# Designing a nanobody against a DNA polymerase beta domain protein

The target is a DNA polymerase beta domain protein region from Ktedonobacterales.

Target sequence: MHERGMNVPRGNARTDVSHIAHKVIAEYRRIGGFAFGYGQGSVFVGFSQDSDLDINLVWERACPPQRSERPVVLLCDSGHEPVQFDEASLALDKLWVDGRQVDVVHHSRKTFDNWLEHIHRGDGWQESVWPLPLFAVSGFFYGVLLDDAHGDGALAHAALALFPDALIHKTHEALARNFPF

Starting nanobody, numbered sequentially along the chain: QVQLQESGGGLVQAGGSLKLSCTASGLTTNRAVLGWFRQIARKKREFVASIFVENGRTNYLDSVKGRFIISRDDAKNTLYLQMNSLKPEDTAVYYCAALALYYEDDEERFRYYWGQGTQVTVSS

Predicted complex (target, then binder):
């Protein structure tokens, strides 16, 4: 998580974020197998002028697109080099798009659904893989759906809204377990 | 196998009412969220209302609160949406959807189900 920027963008920051996010998603979805995308963090919800945009893309594929498939060179502003991190549980592109830093995190549908299963069962804090299901689902739930043509993102969000104690209760349990007193 | 079938759509004058139905054949778990979504041409699907079968809790899109009522008949495994005080901006294809947790092959798995949609047209 990057620190918040010292300068708050002036003017229509919501418009810039929306245009950048749609531009980014439009290029990634050309790969095929795209399910839905969402933005997370204070920039998308309008509480901060944090310089980083955090975009999450969910894919119908068994694995996220390989680093060579991802359009990071096409998207990244000239004068900046994109950085890609592909490790066991993380597929991440760090880009500059139209003067903004953009982090694009990729998930398979199976990974996303596994987070929901853990939250529904009440054990989303106990998973040893990063990101923890509780934190991942919180980012999705309080974030902004950016592209969801098939509706599955909206359906998952609607389900989470009706699991009212799953996020709150498990957050309290996780805090109590990790900070007992 | 879960199949969702909507009915009850049609043409209605502004201020009128319609009741949509969705039969959820094969849905055998109460660990499910059922919902109604709508889609206006060339726009994304919009959440309208949902109900958690296990405990009956509901949620609504702000613009339909007080006008639309989601309900379910447990015996018939049928989801309803009573739509009152309809406005032209409520014109859309309405979809029934379910996110259900099943116990399959000694594992619990979420399944996403969508109906085929029913047209609601509200004339001014």
């Amino acid at each position: 998580m990057h620190e918040r920027g010292m300068n708050v963008p002036r003017g229509n920051a919501r418009t810039d974020v929306s245009h950048i996010a749609h531009k980014v998603i439009a290029e990634y979805r050309r790969i095929g197998g795209f399910a839905f995308g969402y933005g997370q963090g204070s920039v998308f919800v309008g509480f901060s002028q944090d310089s980083d945009l955090d975009i999450n893309l969910v894919w119908e594929r068994a694995c996220p697109p390989q680093r060579s498939e991802r359009p990071v060179v096409l998207l990244c502003d000239s004068g900046h080099e994109p950085v890609q991190f592909d490790e066991a549980s993380l597929a991440l592109d760090k880009l500059w798009v139209d003067g903004r830093q953009v982090d694009v995190v990729h998930h398979s549908r199976k990974t996303f659904d596994n987070w929901l299963e853990h939250i529904h069962r009440g054990d989303g804090w106990q998973e040893s893989v990063w990101p923890l299901p509780l934190f991942a689902v919180s980012g999705f739930f309080y974030g902004v759906l950016l592209d969801d043509a098939h509706g599955d993102g909206a359906l998952a969000h609607a389900a989470l809204a009706l699991f009212p104690d799953a996020l709150i209760h498990k957050t309290h349990e996780a805090l109590a377990r990790n900070f007992p007193f | 196998q879960v199949q969702l079938q909507e009915s009850g759509g049609g043409l209605v004058q502004a201020g009128g009412s319609l009741k949509l139905s969705c039969t959820a054949s094969g849905l055998t778990t109460n660990r499910a969220v059922l919902g109604w979504f709508r889609q206006i041409a060339r726009k994304k699907r919009e959440f309208v209302a949902s109900i958690f079968v296990e405990n009956g809790r509901t949620n609504y899109l702000d613009s339909v609160k007080g006008r639309f009522i989601i309900s379910r008949d447990d015996a018939k495994n049928t989801l309803y949406l009573q739509m009152n005080s309809l406005k032209p901006e409520d014109t859309a294809v309405y979809y029934c959807a379910a996110l259900a947790l099943y116990y399959e092959d000694d594992e619990e798995r979420f399944r996403y189900y969508w109906g085929q949609g029913t047209q609601v047209t509200v004339s001014s």

All structures here are computed, so every effect on binding is a prediction rather than a measurement.

## 1. Phe110Met and Tyr112Ala

Mutating two binder CDR3 residues, Phe110Met and Tyr112Ala, is predicted to weaken binding. In the starting design, Phe110 rests against target Leu116 and Glu117, while Tyr112 hydrogen-bonds to target Asp113 and packs against Asp152 and Leu155. The candidate yields no reliable bound structure. Losing the rings is a plausible cause, but their effects cannot be separated.

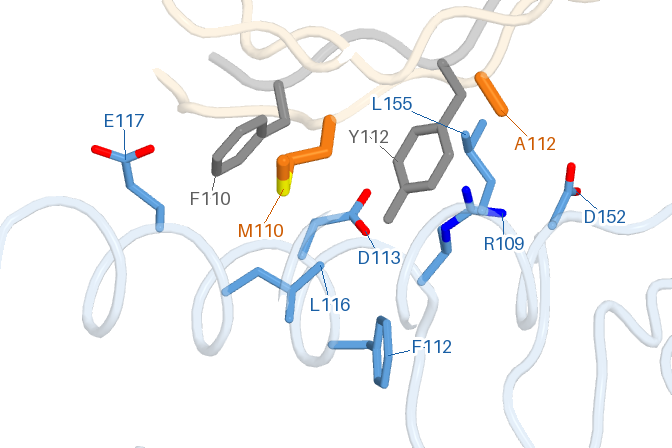
Tyr112Ala and Phe110Met near target Asp113, Leu116, Glu117 and Leu155, with old side chains gray, new ones orange and target residues blue. Throughout, dashed lines are the polar contacts of just the one model drawn; the text goes by what most predictions agree on, which may be fewer bonds.

## 2. Tyr112Arg

On its own, Tyr112Arg is predicted to be harmful. Arginine could in principle pair with the target's Asp113 or Asp152, yet no dependable binding arrangement emerges. A flexible, charged chain may be a poor substitute for a ring that both covers target Leu155 and presents a hydroxyl.

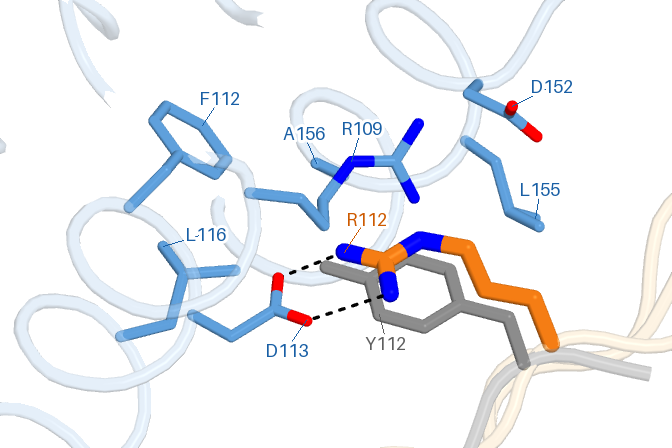
Tyr112Arg beside target Arg109, Asp113, Asp152 and Leu155.

## 3. Arg57Glu

For Arg57Glu, in the binder's CDR2, the predicted effect is positive. Arginine only grazes target Leu162 and Pro164, and glutamate grazes Leu162 alone. The charge reversal may matter, but these contacts do not explain the gain. This candidate becomes the best design so far.

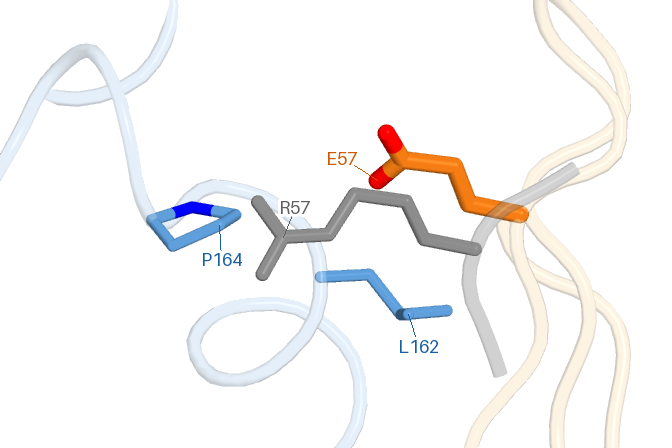
Arg57Glu near target Leu162 and Pro164.

## 4. Phe52Val

The CDR2 mutation Phe52Val is predicted to be very damaging. The binder's phenylalanine lies against target Leu162 and Phe163, where a helix gives way to a loop. With valine, the complex cannot be modeled with confidence. Valine is also hydrophobic, but is probably too short to cover this patch.

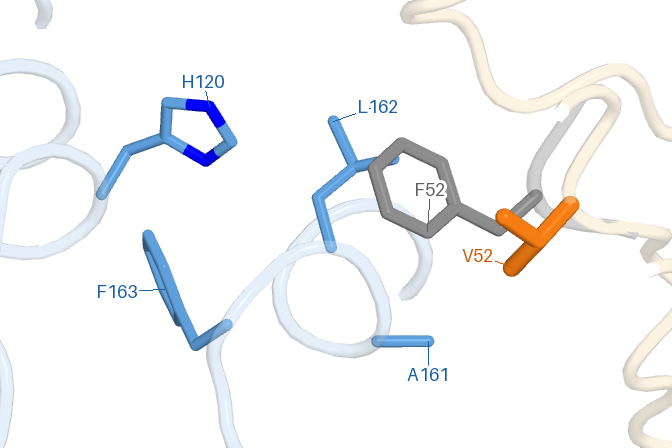
Phe52Val with target His120, Leu162 and Phe163.

## 5. Glu57Gln and Tyr112Trp

Together, Glu57Gln and Tyr112Trp are predicted to weaken binding greatly. Binder Glu57 only brushes target Leu162, whereas Tyr112 packs closely and hydrogen-bonds to target Asp113. The candidate has no trustworthy placement on the target. The bulkier tryptophan, lacking the hydroxyl, is the natural suspect, although the charge lost at 57 could contribute.

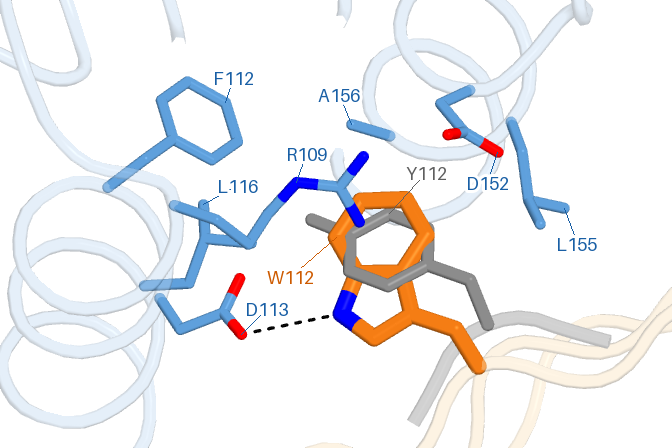
Tyr112Trp among target Asp113, Leu116, Asp152 and Leu155.

## 6. Ser50Thr and Ile51Leu

The CDR2 pair Ser50Thr and Ile51Leu is predicted to be advantageous. Serine hardly reaches target Ala158 and Leu162, but threonine packs against Leu162. Binder position 51 stays peripheral, and framework Phe37 gains contact with target Ala158. Threonine's extra methyl may fill a small gap, though neither mutation is tested alone. Both are carried forward.

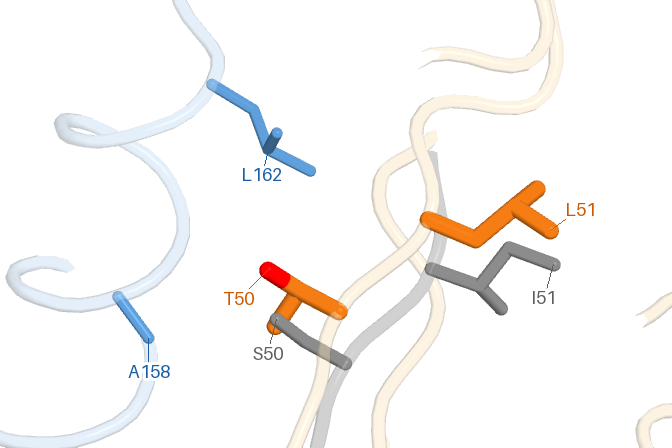
Ser50Thr and Ile51Leu near target Ala158 and Leu162.

## 7. Thr50Tyr and Phe110Leu

Combining Thr50Tyr with Phe110Leu has a strongly negative predicted effect on the best design so far. The binder's threonine sits against target Leu162 and its phenylalanine against Leu116 and Glu117, but the mutant finds no convincing bound position. Crowding at 50 or reduced packing at 110 could be responsible.

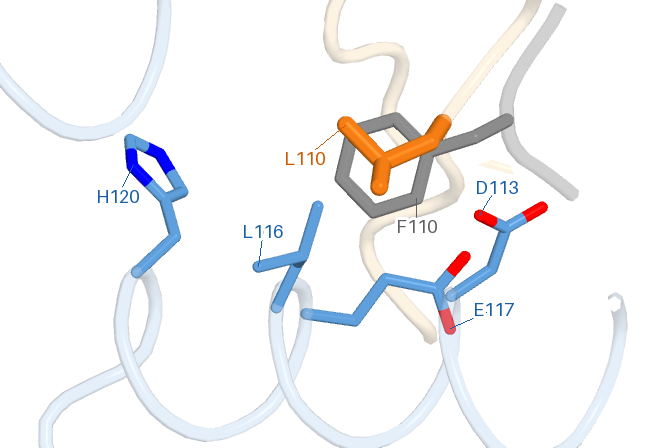
Phe110Leu beside target Asp113, Leu116, Glu117 and His120.

## 8. Leu51Ile and Phe110Leu

Leu51Ile with Phe110Leu is predicted to be tolerated, leaving binding about the same. Binder position 51 loses its faint contact with target Leu162. Leu110 keeps the packing against target Leu116 and Glu117, adds Asp113, and makes a backbone hydrogen bond with Glu117. Binder Glu108 also meets target Arg121. Since leucine can serve at 110, Tyr50 is the likelier problem in candidate 7. Neither mutation is kept.

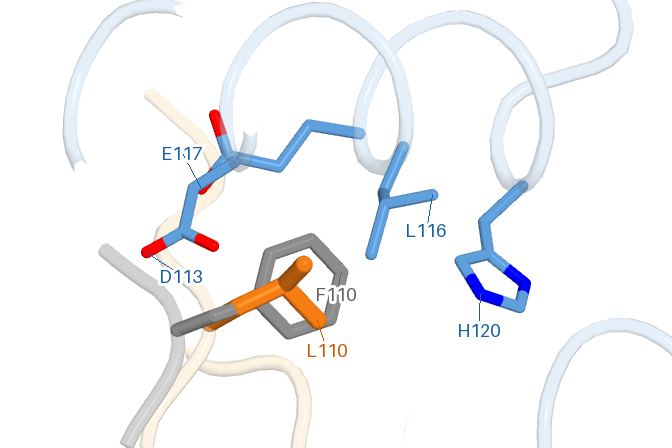
Phe110Leu with target Asp113, Leu116, Glu117 and His120.

## 9. Glu57Val and Tyr112Arg

Glu57Val plus Tyr112Arg is predicted to be damaging. Binder Val57, like glutamate, just skims target Leu162. Arg112 forms a salt bridge with target Asp113 and still touches Asp152, but leaves Leu155 and lies against the target's positively charged Arg109. Binder Lys44 gains a hydrogen bond to the backbone of target Leu146. As arginine also loses ground alone, repulsion and lost packing probably outweigh its salt bridge.

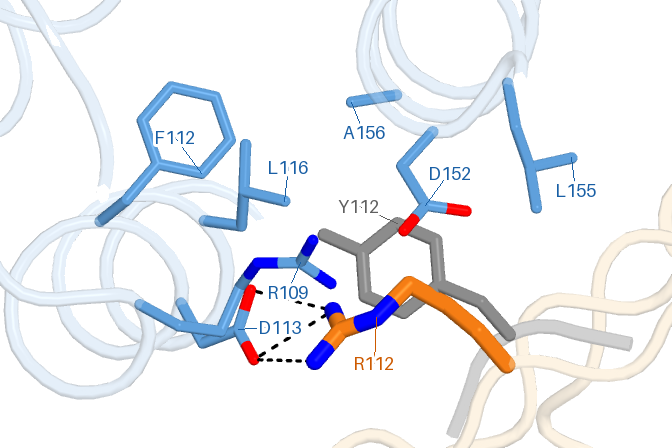
Tyr112Arg near target Arg109, Asp113, Asp152 and Leu155.

## 10. Val33Met and Leu101Gln

The predicted effect of Val33Met in CDR1 with Leu101Gln in CDR3 is negative. Methionine keeps valine's contacts with target Ala159 and Leu162 and extends to Leu155 and Ala158. Glutamine turns a marginal contact with target His120 into a hydrogen bond. These apparent gains do not explain the outcome, and added contacts need not mean a better fit.

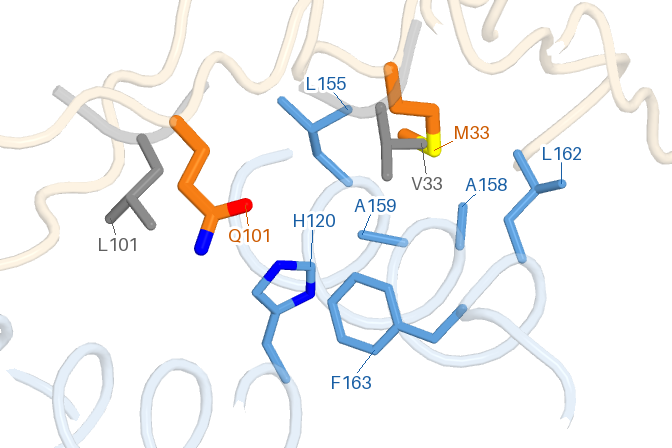
Val33Met and Leu101Gln with target His120, Leu155, Ala158, Ala159 and Leu162.

## 11. Leu51Ala and Ala97Val

Leu51Ala and Ala97Val together are predicted to be very harmful. Binder position 51 remains at the fringe of target Leu162, and CDR3 position 97 packs against target Leu155 either way. Binder Lys44 loses a hydrogen bond to the backbone of target Leu145. Valine may crowd the interface, or alanine may leave CDR2 poorly supported, but the contacts do not settle this.

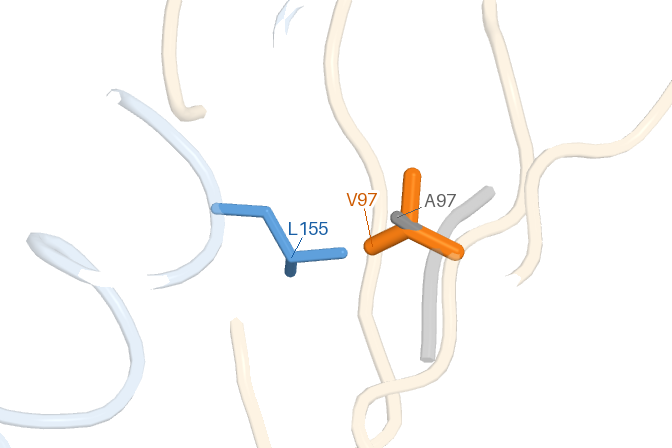
Ala97Val against target Leu155.

## 12. Asn59His

Asn59His, in the binder's CDR2, is predicted to weaken binding sharply. Asparagine packs against target Leu162, and histidine reaches Ala161 as well. The rigid ring may take up more room than this end of the target helix allows.

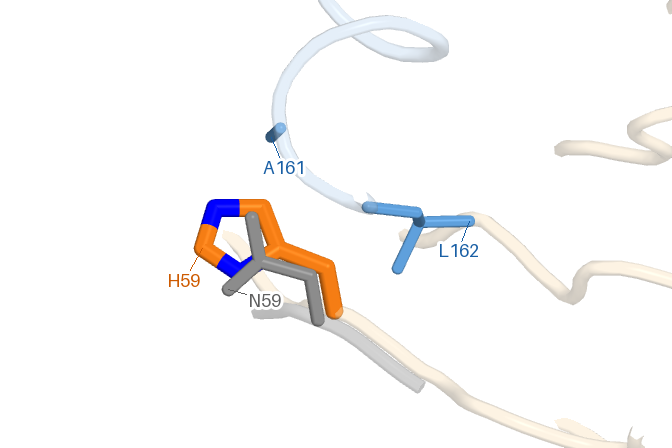
Asn59His beside target Ala161 and Leu162.

## 13. Val33Met and Glu57Leu

With Val33Met and Glu57Leu, the predicted effect is strongly negative. Binder Met33 adds target Ala158 to valine's contacts with Ala159 and Leu162, while Leu57 loses glutamate's light touch on Leu162. Both candidates carrying Met33 fare poorly, suggesting that a compact residue fits better, but each includes another mutation.

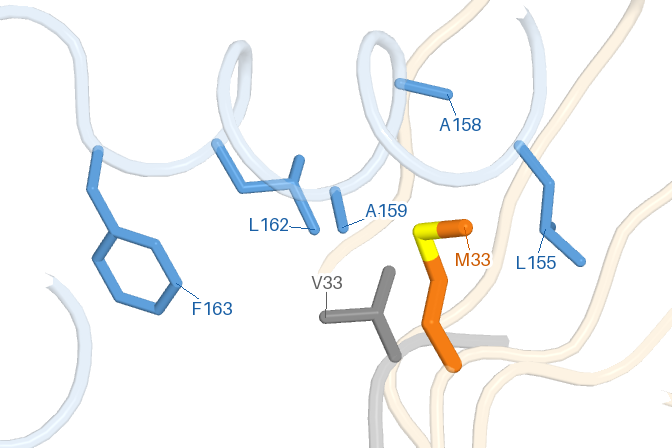
Val33Met near target Ala158, Ala159 and Leu162.

## 14. Asn59Ile

A different replacement, Asn59Ile, is predicted to be highly damaging. Like histidine, isoleucine touches target Ala161 as well as Leu162. Binder Phe52 gains contact with target Phe163, while binder Phe37 loses Ala158. Both replacements reach farther along the helix than asparagine, which may disturb how the binder sits.

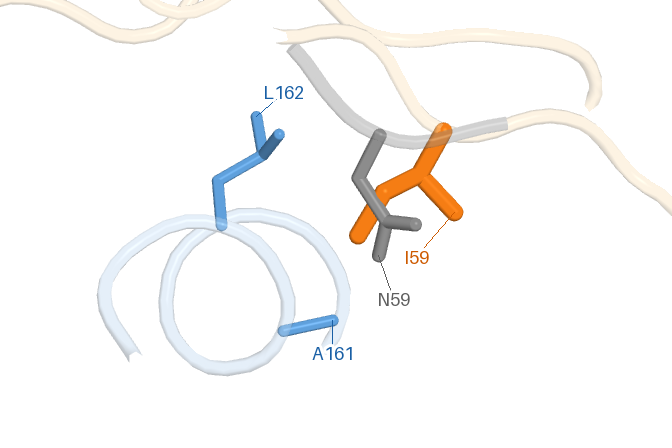
Asn59Ile beside target Ala161 and Leu162.

## 15. Asn59Asp and Phe110Leu

Pairing Asn59Asp with Phe110Leu is predicted to be harmless, with no clear gain. Aspartate matches asparagine's shape and likewise touches only target Leu162, consistent with a need for a small polar residue. Binder Leu110 repeats its contacts from candidate 8. Elsewhere, binder Arg31 packs against target His120, and binder Val33 and Phe52 meet target Phe163. The best design so far is unchanged.

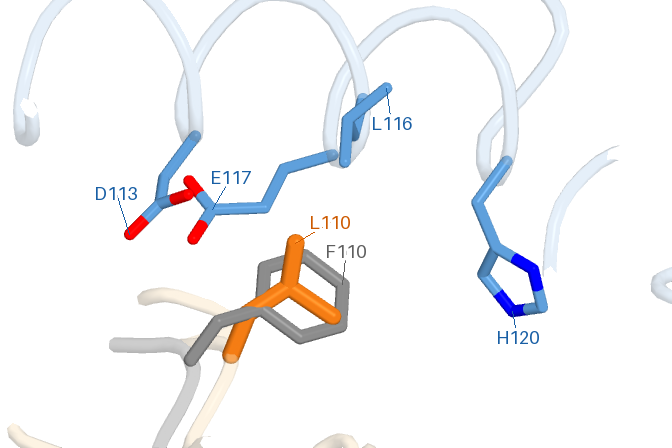
Phe110Leu near target Asp113, Leu116, Glu117 and His120.

## 16. Arg31Lys and Phe52Tyr

Arg31Lys in CDR1 with Phe52Tyr in CDR2 is predicted to strengthen binding greatly. Binder Arg31 hydrogen-bonds to target His120, whereas lysine packs against it. Tyr52 now supplies a hydrogen bond to His120, keeps the ring's contact with target Leu162 and adds Pro164. Tyrosine may suit this spot by linking the two target helices, though the credit belongs to the pair. Both mutations are kept.

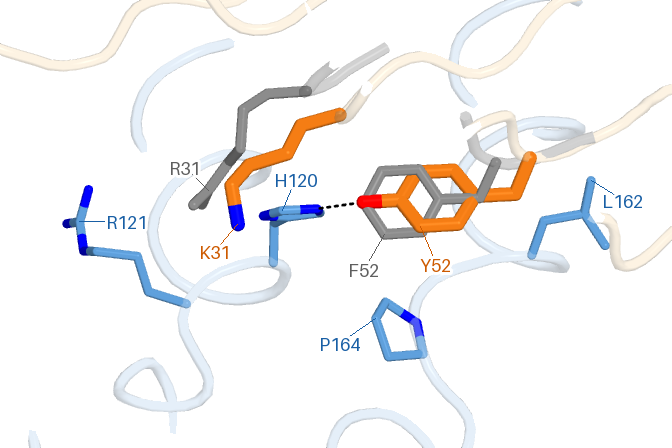
Phe52Tyr and Arg31Lys with target His120, Leu162 and Pro164.

## 17. Leu101Phe and Phe110Tyr

In CDR3, Leu101Phe with Phe110Tyr is predicted to be harmful. Phe101 packs against target His120, which leucine only brushes, and binder Lys31 loses that contact. Tyr110 touches target Asp113 and Glu117 but gives up phenylalanine's packing with Leu116, His120 and Phe163 and its backbone hydrogen bond to Glu117.

Binder Tyr103 and Tyr112 gain contacts with target Arg121 and Arg109, respectively, and binder Arg109 no longer lies near the like-charged target Lys110. The lost hydrophobic packing may outweigh these gains.

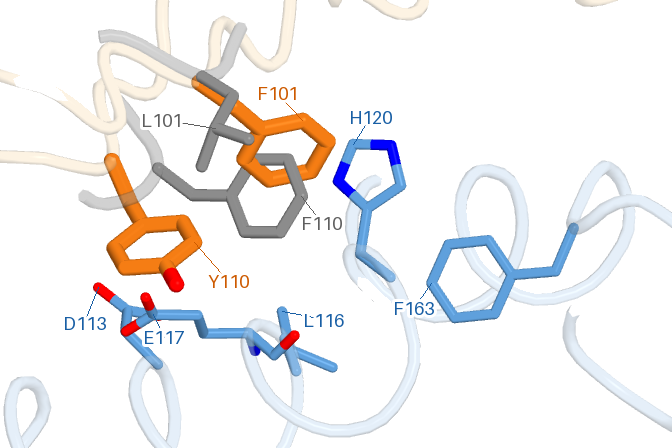
Phe110Tyr and Leu101Phe among target Asp113, Leu116, Glu117, His120 and Phe163.

## 18. Leu51Val and Glu57His

Leu51Val and Glu57His are predicted to be tolerated, with binding essentially unchanged. Both binder positions only graze target Leu162 before and after, which may explain the small effect and suggests that a negative charge at 57 is not essential. Neither mutation is carried forward.

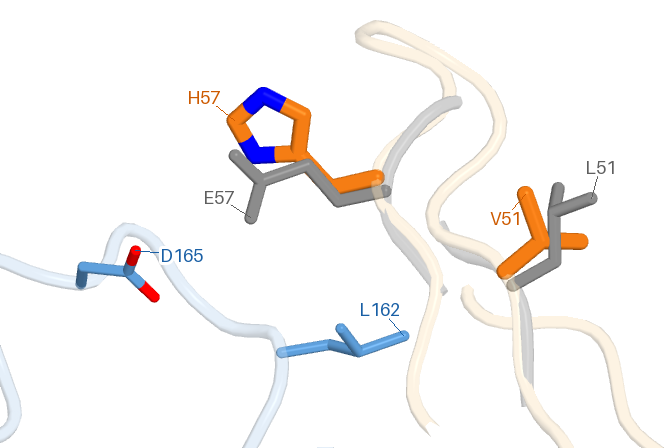
Glu57His and Leu51Val near target Leu162 and Asp165.

## The final design

Candidate 16 is the best overall. It carries Arg31Lys, Ser50Thr, Ile51Leu, Phe52Tyr and Arg57Glu, has a confidently modeled interface, and is predicted to bind far better than the starting nanobody.

Final sequence: QVQLQESGGGLVQAGGSLKLSCTASGLTTNKAVLGWFRQIARKKREFVATLYVENGETNYLDSVKGRFIISRDDAKNTLYLQMNSLKPEDTAVYYCAALALYYEDDEERFRYYWGQGTQVTVSS

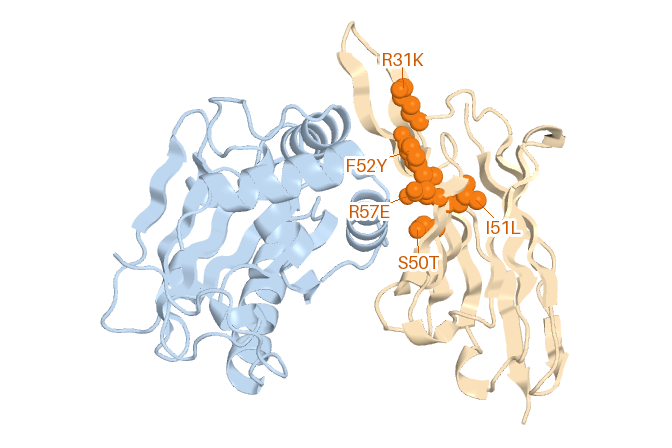
The final complex, with the target pale blue, the binder pale orange and side chains that differ from the start shown as orange spheres.

## What this target wants from a binder

The predictions favor close hydrophobic coverage of the target helix bearing Leu155, Ala158, Ala159 and Leu162. Binder Val33, Phe37, Phe47, Ala97, Leu99 and Trp114 provide it, while Trp114 hydrogen-bonds to target Asp152 and binder Arg45 to the backbone of target His150. Compact residues look safest at binder positions 33, 50 and 97, although the bulky replacements there all came with other mutations. Position 59 appears to suit asparagine or aspartate, with histidine and isoleucine best avoided.

Three binder aromatics connect that region to the target helix bearing Asp113, Leu116 and His120. At 52, the models favor a ring, best as tyrosine hydrogen-bonded to His120 and accompanied by Lys31. At 110, they favor hydrophobic packing against Leu116 from phenylalanine, with leucine tolerated before Tyr52 is introduced. At 112, they favor tyrosine, which combines packing on Leu155 with a hydrogen bond to Asp113.

Peripheral binder positions 51 and 57 allow some variation, though glutamate is favored over arginine at 57. The predictions argue against shrinking residue 52, placing a positive charge at 112 beside target Arg109, or enlarging side chains merely to add contacts.